# Tail Fiber Protein Minibinder: Judging Mutations at the Interface

The target is a tail fiber protein from Gammaproteobacteria, possibly one domain of a longer chain. The binder is a minibinder of 76 residues.

Target sequence: MSRILQMWEGMTGTVLPYALATAPTGWLLCDGAALTSGTAEHLRQALLDAGSPYGDDGSGNPLLPDLRGRHALGAGTGPSLTARALGDVGGEEDHALSVGEMPEHGHLVDTDTTSTAGSDGIAPVASGTGSATVQSGTAGNGAAHNNMPPFVVVNHIIKM

Starting binder sequence: SNEYKEPYEDLVEFYEYLKKNGILPEEELEKIKEMLDEIDETIISSKAAFEKFMYEKSKDDPASAFMYQMYAMAEQ

Here is the predicted structure of the unmutated complex.
């Protein structure tokens, strides 16, 4: 096998960031496209042999990774980190807080204590009696906040 | 003897690989085949003749430029 071919085959499946819109000869954009028979056959077979970790088209053709709008994350299990497999996807561009995600908090609201109502229908503050608690009005509208750090967009290419 | 016959044969092997594995469209493969068919005994007689031919062809179309780039990378 020639040095040219050894070099070429050794690079199959390499993923790189790429600053231009069109992939150079021998590379494809990582856009989730299916690899049909007769197209990028060495890469296609490598993906099939790996069990099509980025999915398939339902017809036995593996998909390319789809890195559009995504950061690459290393596979495996780092110390004290979640195990990640090839093809796993996750994260959110924005996030709306749920009540369970908030720190415990409350507000005291001054109210009249229970007493005999005054003759004018206004409940008086009774001296030396217990207090009542009431729920305050609500705040917040459940809107999502940004979850994206500052970024610059490039393409990602994969070697055929 | 033909000093640069083996580098020429390496390019032919790579062309057959590109064709077999669907790396390039048929239009680009035809341009590569035309370039390879121009290589004769004069061109493979020396490194200087071979590299001059490859460099000049690399200016004609992107497919020939790609083949020259792969040759040059493998020589380094």
């Amino acid at each position: 096998m020639s040095r040219i071919l050894q070099m070429w085959e050794g690079m199959t499946g390499t993923v790189l960031p790429y600053a231009l819109a069109t992939a150079p000869t021998g590379w494809l954009l990582c856009d989730g496209a299916a690899l049909t028979s007769g197209t990028a056959e060495h890469l296609r077979q490598a993906l099939l042999d790996a069990g099509s970790p980025y999915g398939d088209d339902g017809s036995g053709n593996p998909l390319l990774p789809d890195l559009r709008g995504r950061h690459a994350l290393g596979a495996g299990t780092g110390p004290s980190l979640t195990a990640r497999a090839l093809g796993d996807v996750g994260g959110e561009e924005d996030h709306a807080l749920s009540v369970g995600e908030m720190p415990e908090h409350g507000h005291l609201v001054d109210t009249d204590t229970t007493s005999t109502a005054g003759s004018d229908g206004i409940a008086p503050v009774a001296s030396g009696t217990g207090s009542a608690t009431v729920q305050s009005g609500t705040a917040g509208n459940g809107a999502a906040h940004n979850n994206m750090p500052p970024f610059v967009v490039v393409n990602h290419i994969i070697k055929m | 003897s033909n000093e640069y016959k083996e580098p020429y044969e390496d390019l032919v092997e790579f062309y057959e690989y590109l064709k077999k594995n669907g790396i390039l469209p048929e239009e680009e493969l035809e341009k590569i085949k035309e370039m390879l068919d121009e290589i004769d005994e004069t061109i493979i007689s020396s490194k200087a003749a071979f590299e001059k031919f490859m460099y000049e062809k690399s200016k004609d179309d992107p497919a020939s430029a790609f083949m020259y780039q792969m040759y040059a990378m493998a020589e380094q």

All structures and outcomes here are computed, not measured, so real binding could turn out differently.

The site on the target centres on a helix near its start, with S2, R3, I4, L5, M7, W8 and E9 all in reach of the binder. Around it lie T25, A40, E41, H42 and M160. W8 is the broad aromatic landmark, and I4, L5 and M7 add more nonpolar surface.

The starting binder meets this site with helix 1, the loop after it, and helix 4. From helix 1, D10 and E13 reach S2, F14 and Y17 cover L5 and W8, and N21 pairs through its backbone with A40 and E41. In the loop, G22 also pairs with the A40 backbone, while I23 touches W8 and M160. From helix 4, F66, M70, M73 and A74 cover the other side of the target helix.

Each candidate below is compared with the template, meaning the best design so far. The first template is the starting binder.

## I23->N

Does I23->N, in the loop after helix 1, make this binder a better binder?

Result: Yes, it is predicted to. The candidate becomes the template.

Binder I23 lies against target W8 and M160. N23 keeps both contacts and adds a hydrogen bond to W8. Nearby, binder L18 now touches W8, and the N21 side chain hydrogen-bonds to the backbone of target H42. A likely reason for the gain is that asparagine is polar and can hydrogen-bond where isoleucine cannot.

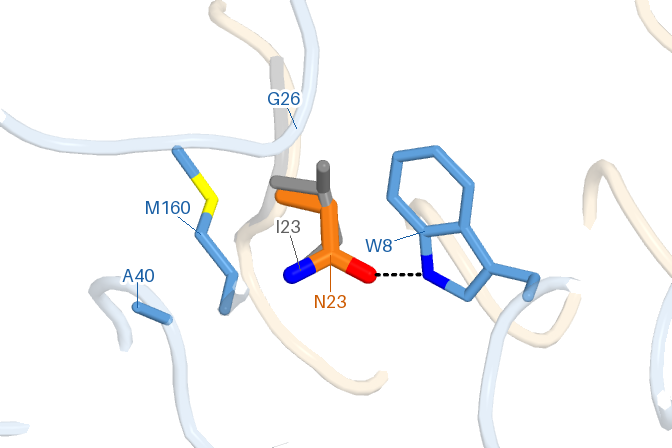
Close-up of I23->N, with the old side chain in gray, the new one in orange, and target residues W8, G26, A40 and M160 in blue. Each close-up shows one of several predicted models, with close polar atoms joined by dashes; some don't hold up in repeat predictions, and the text doesn't count them.

## E28->K

Is the E28->K variant, changed on helix 2, a weaker or stronger partner for the target?

Result: Apparently neither; predicted binding is about the same. The template stays as it was.

E28 has no lasting contact with the target, and K28 only grazes target T25. Elsewhere, binder E75 gains a salt bridge with target R3, while the backbone of binder A74 loses its hydrogen bond to that same residue. The mutation reverses a charge, but T25 is uncharged, which may be why so little changes.

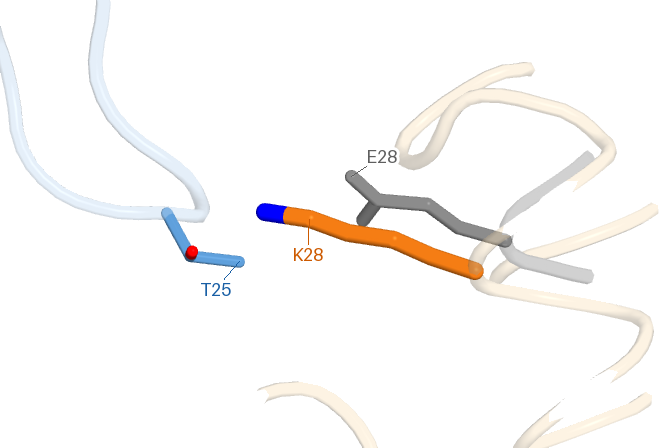
Close-up of E28->K, with target residue T25 drawn.

## K20->R

Summarise the binding consequence of the K20->R variant, on helix 1, for the target.

Result: Binding is predicted to be essentially unaltered. The template is kept.

Neither K20 nor R20 makes a lasting contact with the target. Both side chains are long and positively charged, so the swap is mild as well as remote from the interface, and a neutral outcome is unsurprising.

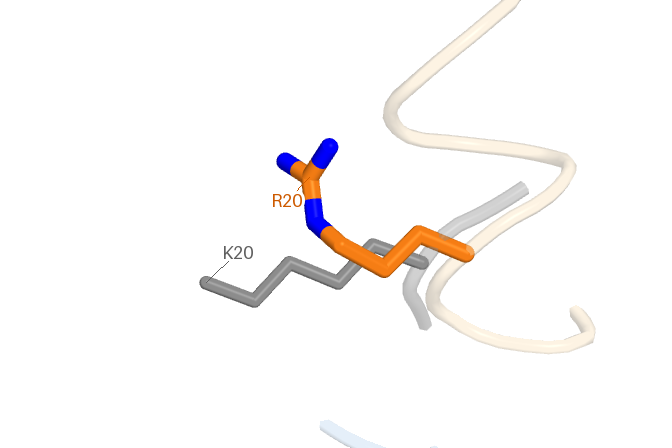
Close-up of K20->R, where no target residue is close enough to be drawn.

## L11->V/N21->Q

Is the L11->V/N21->Q variant, with both mutations on helix 1, worth pursuing for binding?

Result: Not for binding; it is predicted to be about the same. The template does not change.

L11 makes only marginal contact with target I4, and so does V11. Q21 repeats everything N21 does: the backbone pairing with A40 and E41, the contact with E41, and the side-chain hydrogen bond to the backbone of H42. Binder F14 also gains a contact with L5. Glutamine carries the same amide group as asparagine on a longer chain, which probably explains why the contacts survive. Because the mutations came together, their separate effects remain unknown.

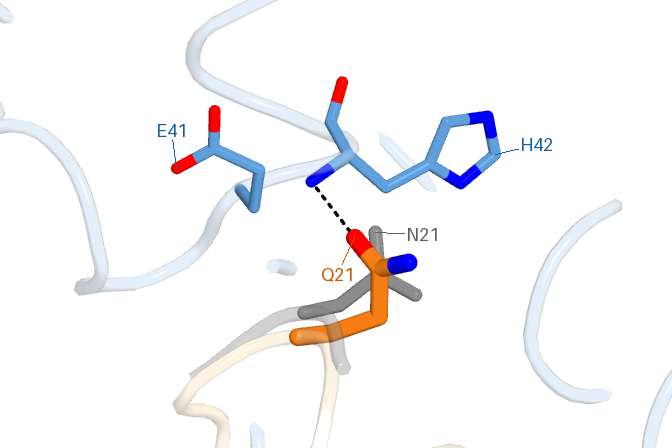
Close-up of N21->Q, with target residues E41 and H42 drawn.

## N23->L

Does N23->L, in the loop after helix 1, make this binder a better binder?

Result: No, a much worse one, by prediction. The template stays.

N23 hydrogen-bonds to target W8 and lies against W8 and M160. L23 still touches W8 and adds E41 and H42, but it loses the hydrogen bond and M160. Some neighbours gain contacts, yet binder D10 and E13 both lose their hold on target S2. Counting contacts near the mutation would therefore mislead. As with the isoleucine that began here, a nonpolar side chain seems to suit this spot less well than asparagine.

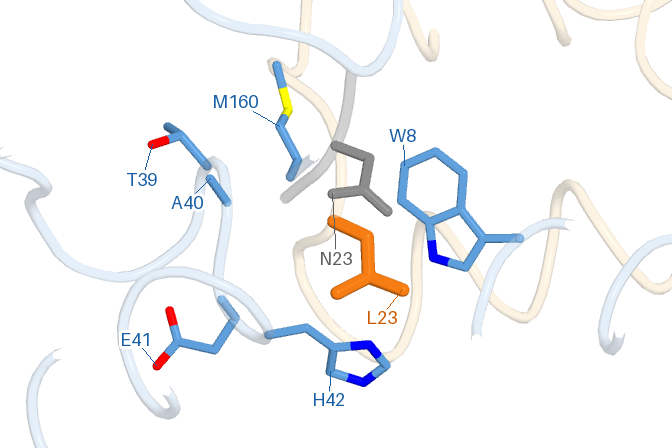
Close-up of N23->L, with target residues W8, T39, A40, E41, H42 and M160 drawn.

## F66->D

Is the F66->D variant, changed on helix 4, a weaker or stronger partner for the target?

Result: Much weaker, it appears from the prediction. The template is retained.

F66 rests against target W8 and T25. D66 keeps T25, and even hydrogen-bonds to it, but loses W8. Binder N23 loses its packing against W8 too, while F14 gains contact with L5. The likely problem is that a small, charged side chain is a poor substitute for an aromatic ring beside tryptophan.

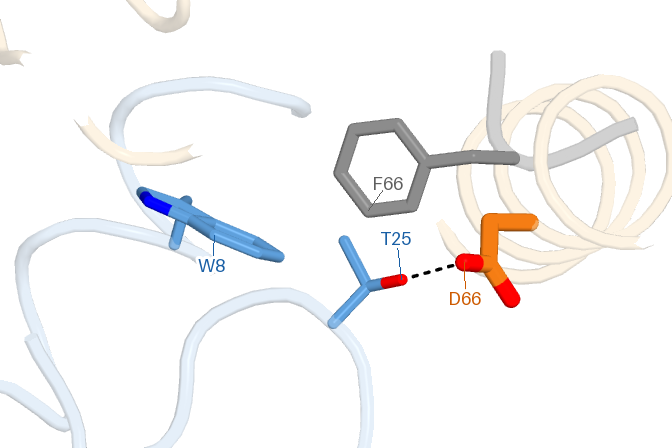
Close-up of F66->D, with target residues W8 and T25 drawn.

## E13->Y

Summarise the binding consequence of the E13->Y variant, on helix 1, for the target.

Result: Reduced binding is predicted. The template carries on unchanged.

E13 makes two kinds of hydrogen bond to target S2, one to its backbone and one to its side chain, and also touches L5. Y13 keeps only L5. Binder L11 gains contact with I4, but N23 loses its hydrogen bond to W8. Swapping a charged acid for a bulky aromatic appears to give up polar contacts at S2 that the remaining contact with L5 does not replace.

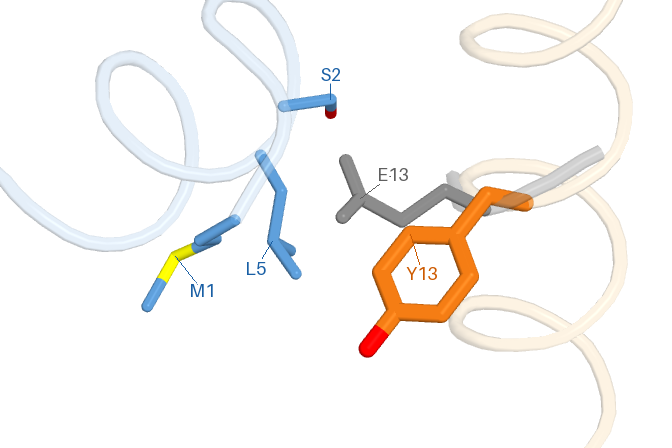
Close-up of E13->Y, with target residues M1, S2 and L5 drawn.

## L18->I

Is the L18->I variant, changed on helix 1, worth pursuing for binding?

Result: No, it is predicted to bind worse. The template holds.

Both L18 and I18 lie against target W8, and binder L11 even gains a contact with I4. The two side chains are equally nonpolar and of the same size, differing only in how they branch. The contacts do not explain the loss.

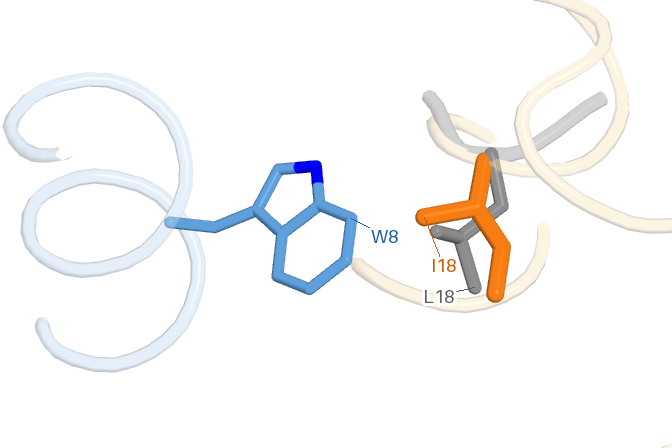
Close-up of L18->I, with target residue W8 drawn.

## M70->W

Does M70->W, on helix 4, make this binder a better binder?

Result: Yes, by prediction it does. This candidate becomes the template.

M70 touches target I4, M7 and W8. W70 gives up I4, keeps M7 and W8, and reaches M11 and K159 as well. There is a price: the side chains of binder N21 and N23 lose their hydrogen bonds to the H42 backbone and to W8. The larger aromatic surface of tryptophan probably outweighs that loss at this largely nonpolar patch.

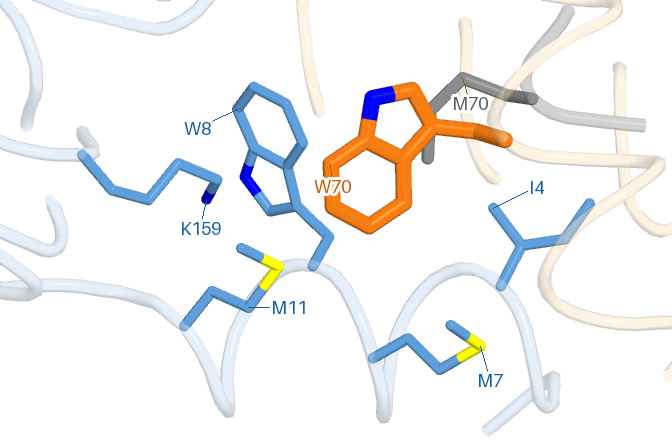
Close-up of M70->W, with target residues I4, M7, W8, M11 and K159 drawn.

## F66->Y

Is the F66->Y variant, changed on helix 4, a weaker or stronger partner for the target?

Result: Much weaker, according to the prediction. The template remains.

Y66 hydrogen-bonds to target W8 and touches T25 and G26, but the packing of F66 against W8 is gone. Binder N23 gains hydrogen bonds to the backbones of E41 and H42. Against that, Y17 loses E9, and N21 loses both its backbone pairing and its packing with E41. Tyrosine is still aromatic, so the added polar hydroxyl is the likely source of trouble.

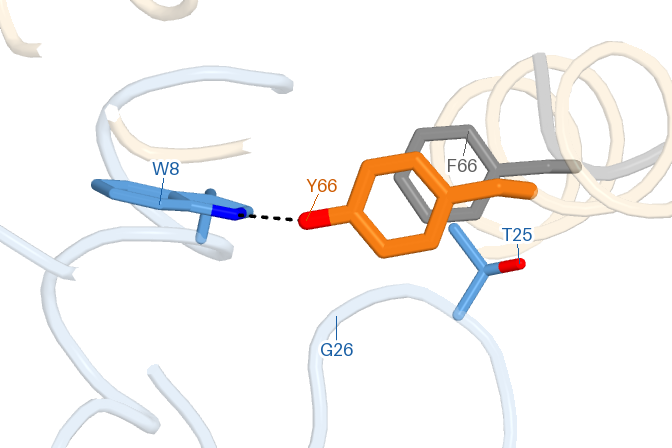
Close-up of F66->Y, with target residues W8, T25 and G26 drawn.

## G22->N/A74->Q

Summarise the binding consequence of the G22->N/A74->Q variant, with one mutation in the loop after helix 1 and one on helix 4, for the target.

Result: Strongly reduced binding is predicted. The template is not replaced.

In the template, G22 pairs through its backbone with target A40, while A74 hydrogen-bonds to R3 through its backbone and touches R3 and I4. For the candidate, the model cannot place the binder reliably, so there are no new contacts to interpret. Both mutations swap a small residue for a larger polar one, which may crowd a close-fitting interface. Which of the two does the harm cannot be told.

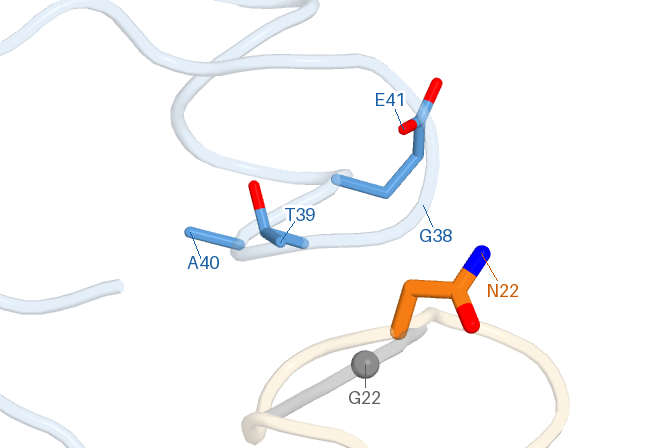
Close-up of G22->N, with target residues G38, T39, A40 and E41 drawn.

## F14->N

Is the F14->N variant, changed on helix 1, worth pursuing for binding?

Result: No, it is predicted to bind far worse. The template stands.

F14 covers target I4, L5 and W8, a nonpolar stretch of the target helix. With N14, the model again finds no trustworthy placement for the binder. Asparagine is small and polar, so it probably cannot replace the nonpolar surface that phenylalanine offers here.

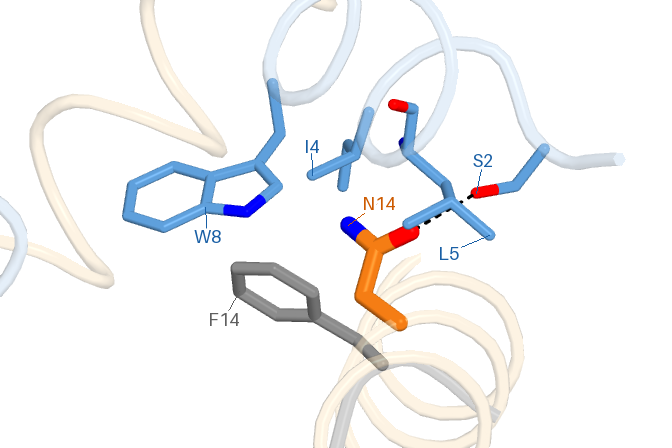
Close-up of F14->N, with target residues S2, I4, L5 and W8 drawn.

## Y17->W

Does Y17->W, on helix 1, make this binder a better binder?

Result: No, it is predicted to be a much worse one. The template is unchanged.

Y17 touches target L5, W8 and E9 and hydrogen-bonds to E9. W17 keeps the three contacts and adds H42, but loses the hydrogen bond. The neighbours suffer too: E13 loses its hydrogen bond to the S2 side chain and its contact with L5, and N21 loses its backbone pairing with E41. N23 gains a hydrogen bond to the E41 backbone. Tryptophan's greater bulk may be what unsettles these neighbours.

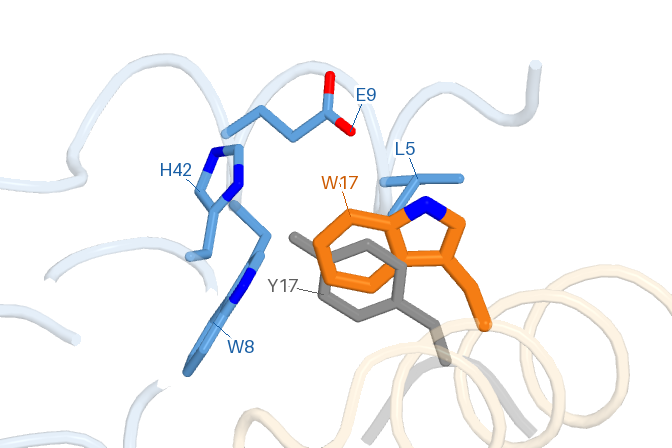
Close-up of Y17->W, with target residues L5, W8, E9 and H42 drawn.

## P25->S

Is the P25->S variant, changed in the loop after helix 1, a weaker or stronger partner for the target?

Result: Stronger, it appears from the prediction. The candidate becomes the template.

Neither P25 nor S25 makes a lasting contact with the target, and no other contact changes. The interface therefore offers no explanation for the gain.

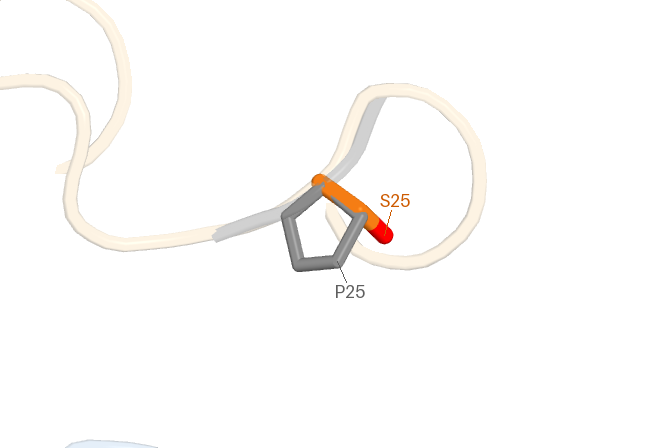
Close-up of P25->S, where no target residue is close enough to be drawn.

## L11->V/E28->K

Summarise the binding consequence of the L11->V/E28->K variant, with mutations on helices 1 and 2, for the target.

Result: Enhanced binding is predicted. This pair enters the template.

V11 touches target I4 more lightly than L11 does, while K28 settles against T25, which E28 only brushes. The firmer contact at T25 may help, but the pair cannot be split. E28->K alone made no clear difference in an earlier template, and L11->V has been tried only in company.

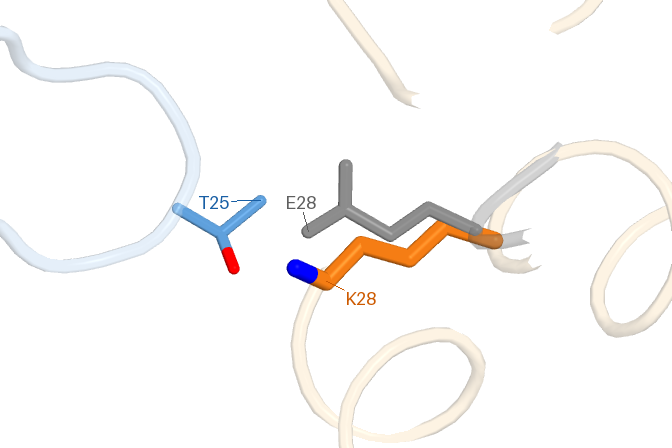
Close-up of E28->K, with target residue T25 drawn.

## N21->L

Is the N21->L variant, changed on helix 1, worth pursuing for binding?

Result: No, it is predicted to bind far worse. The template stays in place.

N21 pairs through its backbone with target A40 and E41 and touches E41. L21 loses all of this and merely brushes W8. Binder G22 also loses its backbone pairing with A40, and N23 its contact with W8, while Y17 gains H42. Leucine lacks the polar amide shared by asparagine and glutamine, which may be why it fits so poorly here.

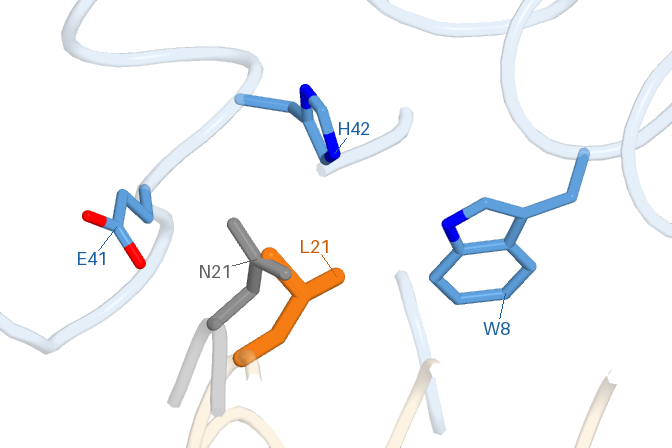
Close-up of N21->L, with target residues W8, E41 and H42 drawn.

## N23->A/F66->H

Does N23->A/F66->H, pairing a loop mutation with one on helix 4, make this binder a better binder?

Result: No, a far worse one, by prediction. The template is left as it was.

A23 still touches target W8 but loses M160. H66 still touches T25 but loses W8. The candidate thus combines a smaller side chain in the loop with a more polar ring on helix 4, and either could plausibly hurt. The pair does not show how the damage is shared.

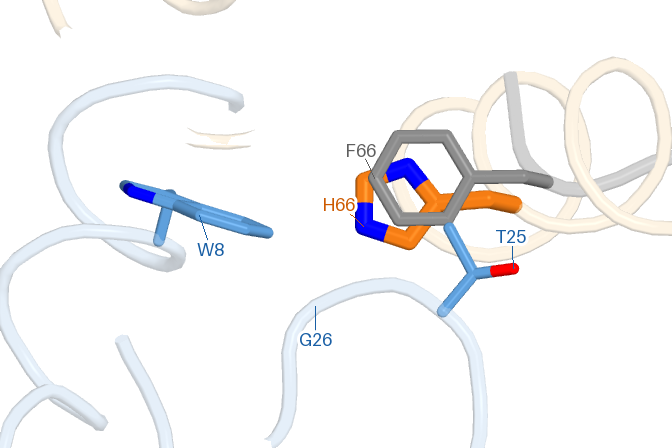
Close-up of F66->H, with target residues W8, T25 and G26 drawn.

## The final design

The overall best is the template formed by L11->V/E28->K. It also carries I23->N, M70->W and P25->S, and is predicted to bind far better than the starting binder.

Final binder sequence: SNEYKEPYEDVVEFYEYLKKNGNLSEEKLEKIKEMLDEIDETIISSKAAFEKFMYEKSKDDPASAFMYQWYAMAEQ

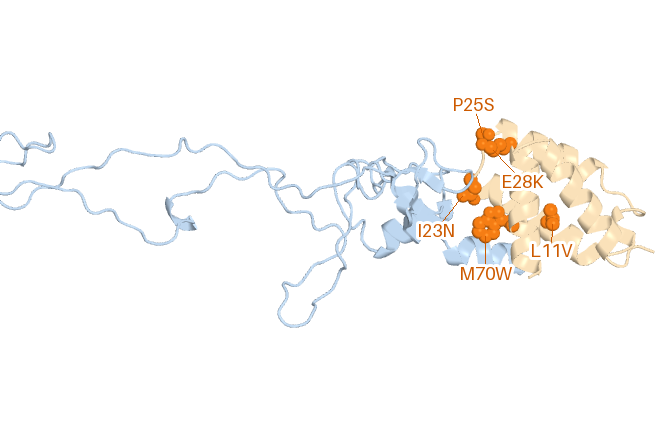
The whole final complex, with the target in pale blue, the binder in pale orange, and side chains that differ from the start as orange spheres.

## What this target wants from a binder

The predictions favor a binder that covers target W8 and its nonpolar neighbours from two helices, while a loop and a few polar residues hold the edges.

On helix 4, position 66 favors phenylalanine. Aspartate and tyrosine each do much worse alone, and histidine fails in a pair; all three lose the packing against W8. Position 70 favors tryptophan over methionine, with its broad contact across M7, W8, M11 and K159.

On helix 1, position 14 favors phenylalanine over asparagine. Position 17 favors tyrosine, and even tryptophan is costly. Position 18 favors leucine over isoleucine, for reasons the contacts do not show. Position 13 favors glutamate, which hydrogen-bonds to S2. Position 21 favors a polar amide: asparagine is the safe choice, glutamine is tolerated alongside L11->V, and leucine is to be avoided.

In the loop, position 23 favors asparagine over isoleucine or leucine. Its hydrogen bond to W8 is not essential, since that bond is absent from the final design. Keeping G22 and A74 is prudent, though they were changed only together.

Away from the main contacts, serine at 25 is favored without a visible reason, and lysine or arginine serves equally at 20. Valine at 11 with lysine at 28 is favored as a pair, with the credit unresolved.

The broader lesson is to avoid putting polar groups where aromatic rings meet W8, and to check the neighbours as well as the mutated residue: several candidates gain contacts and are still predicted to bind worse.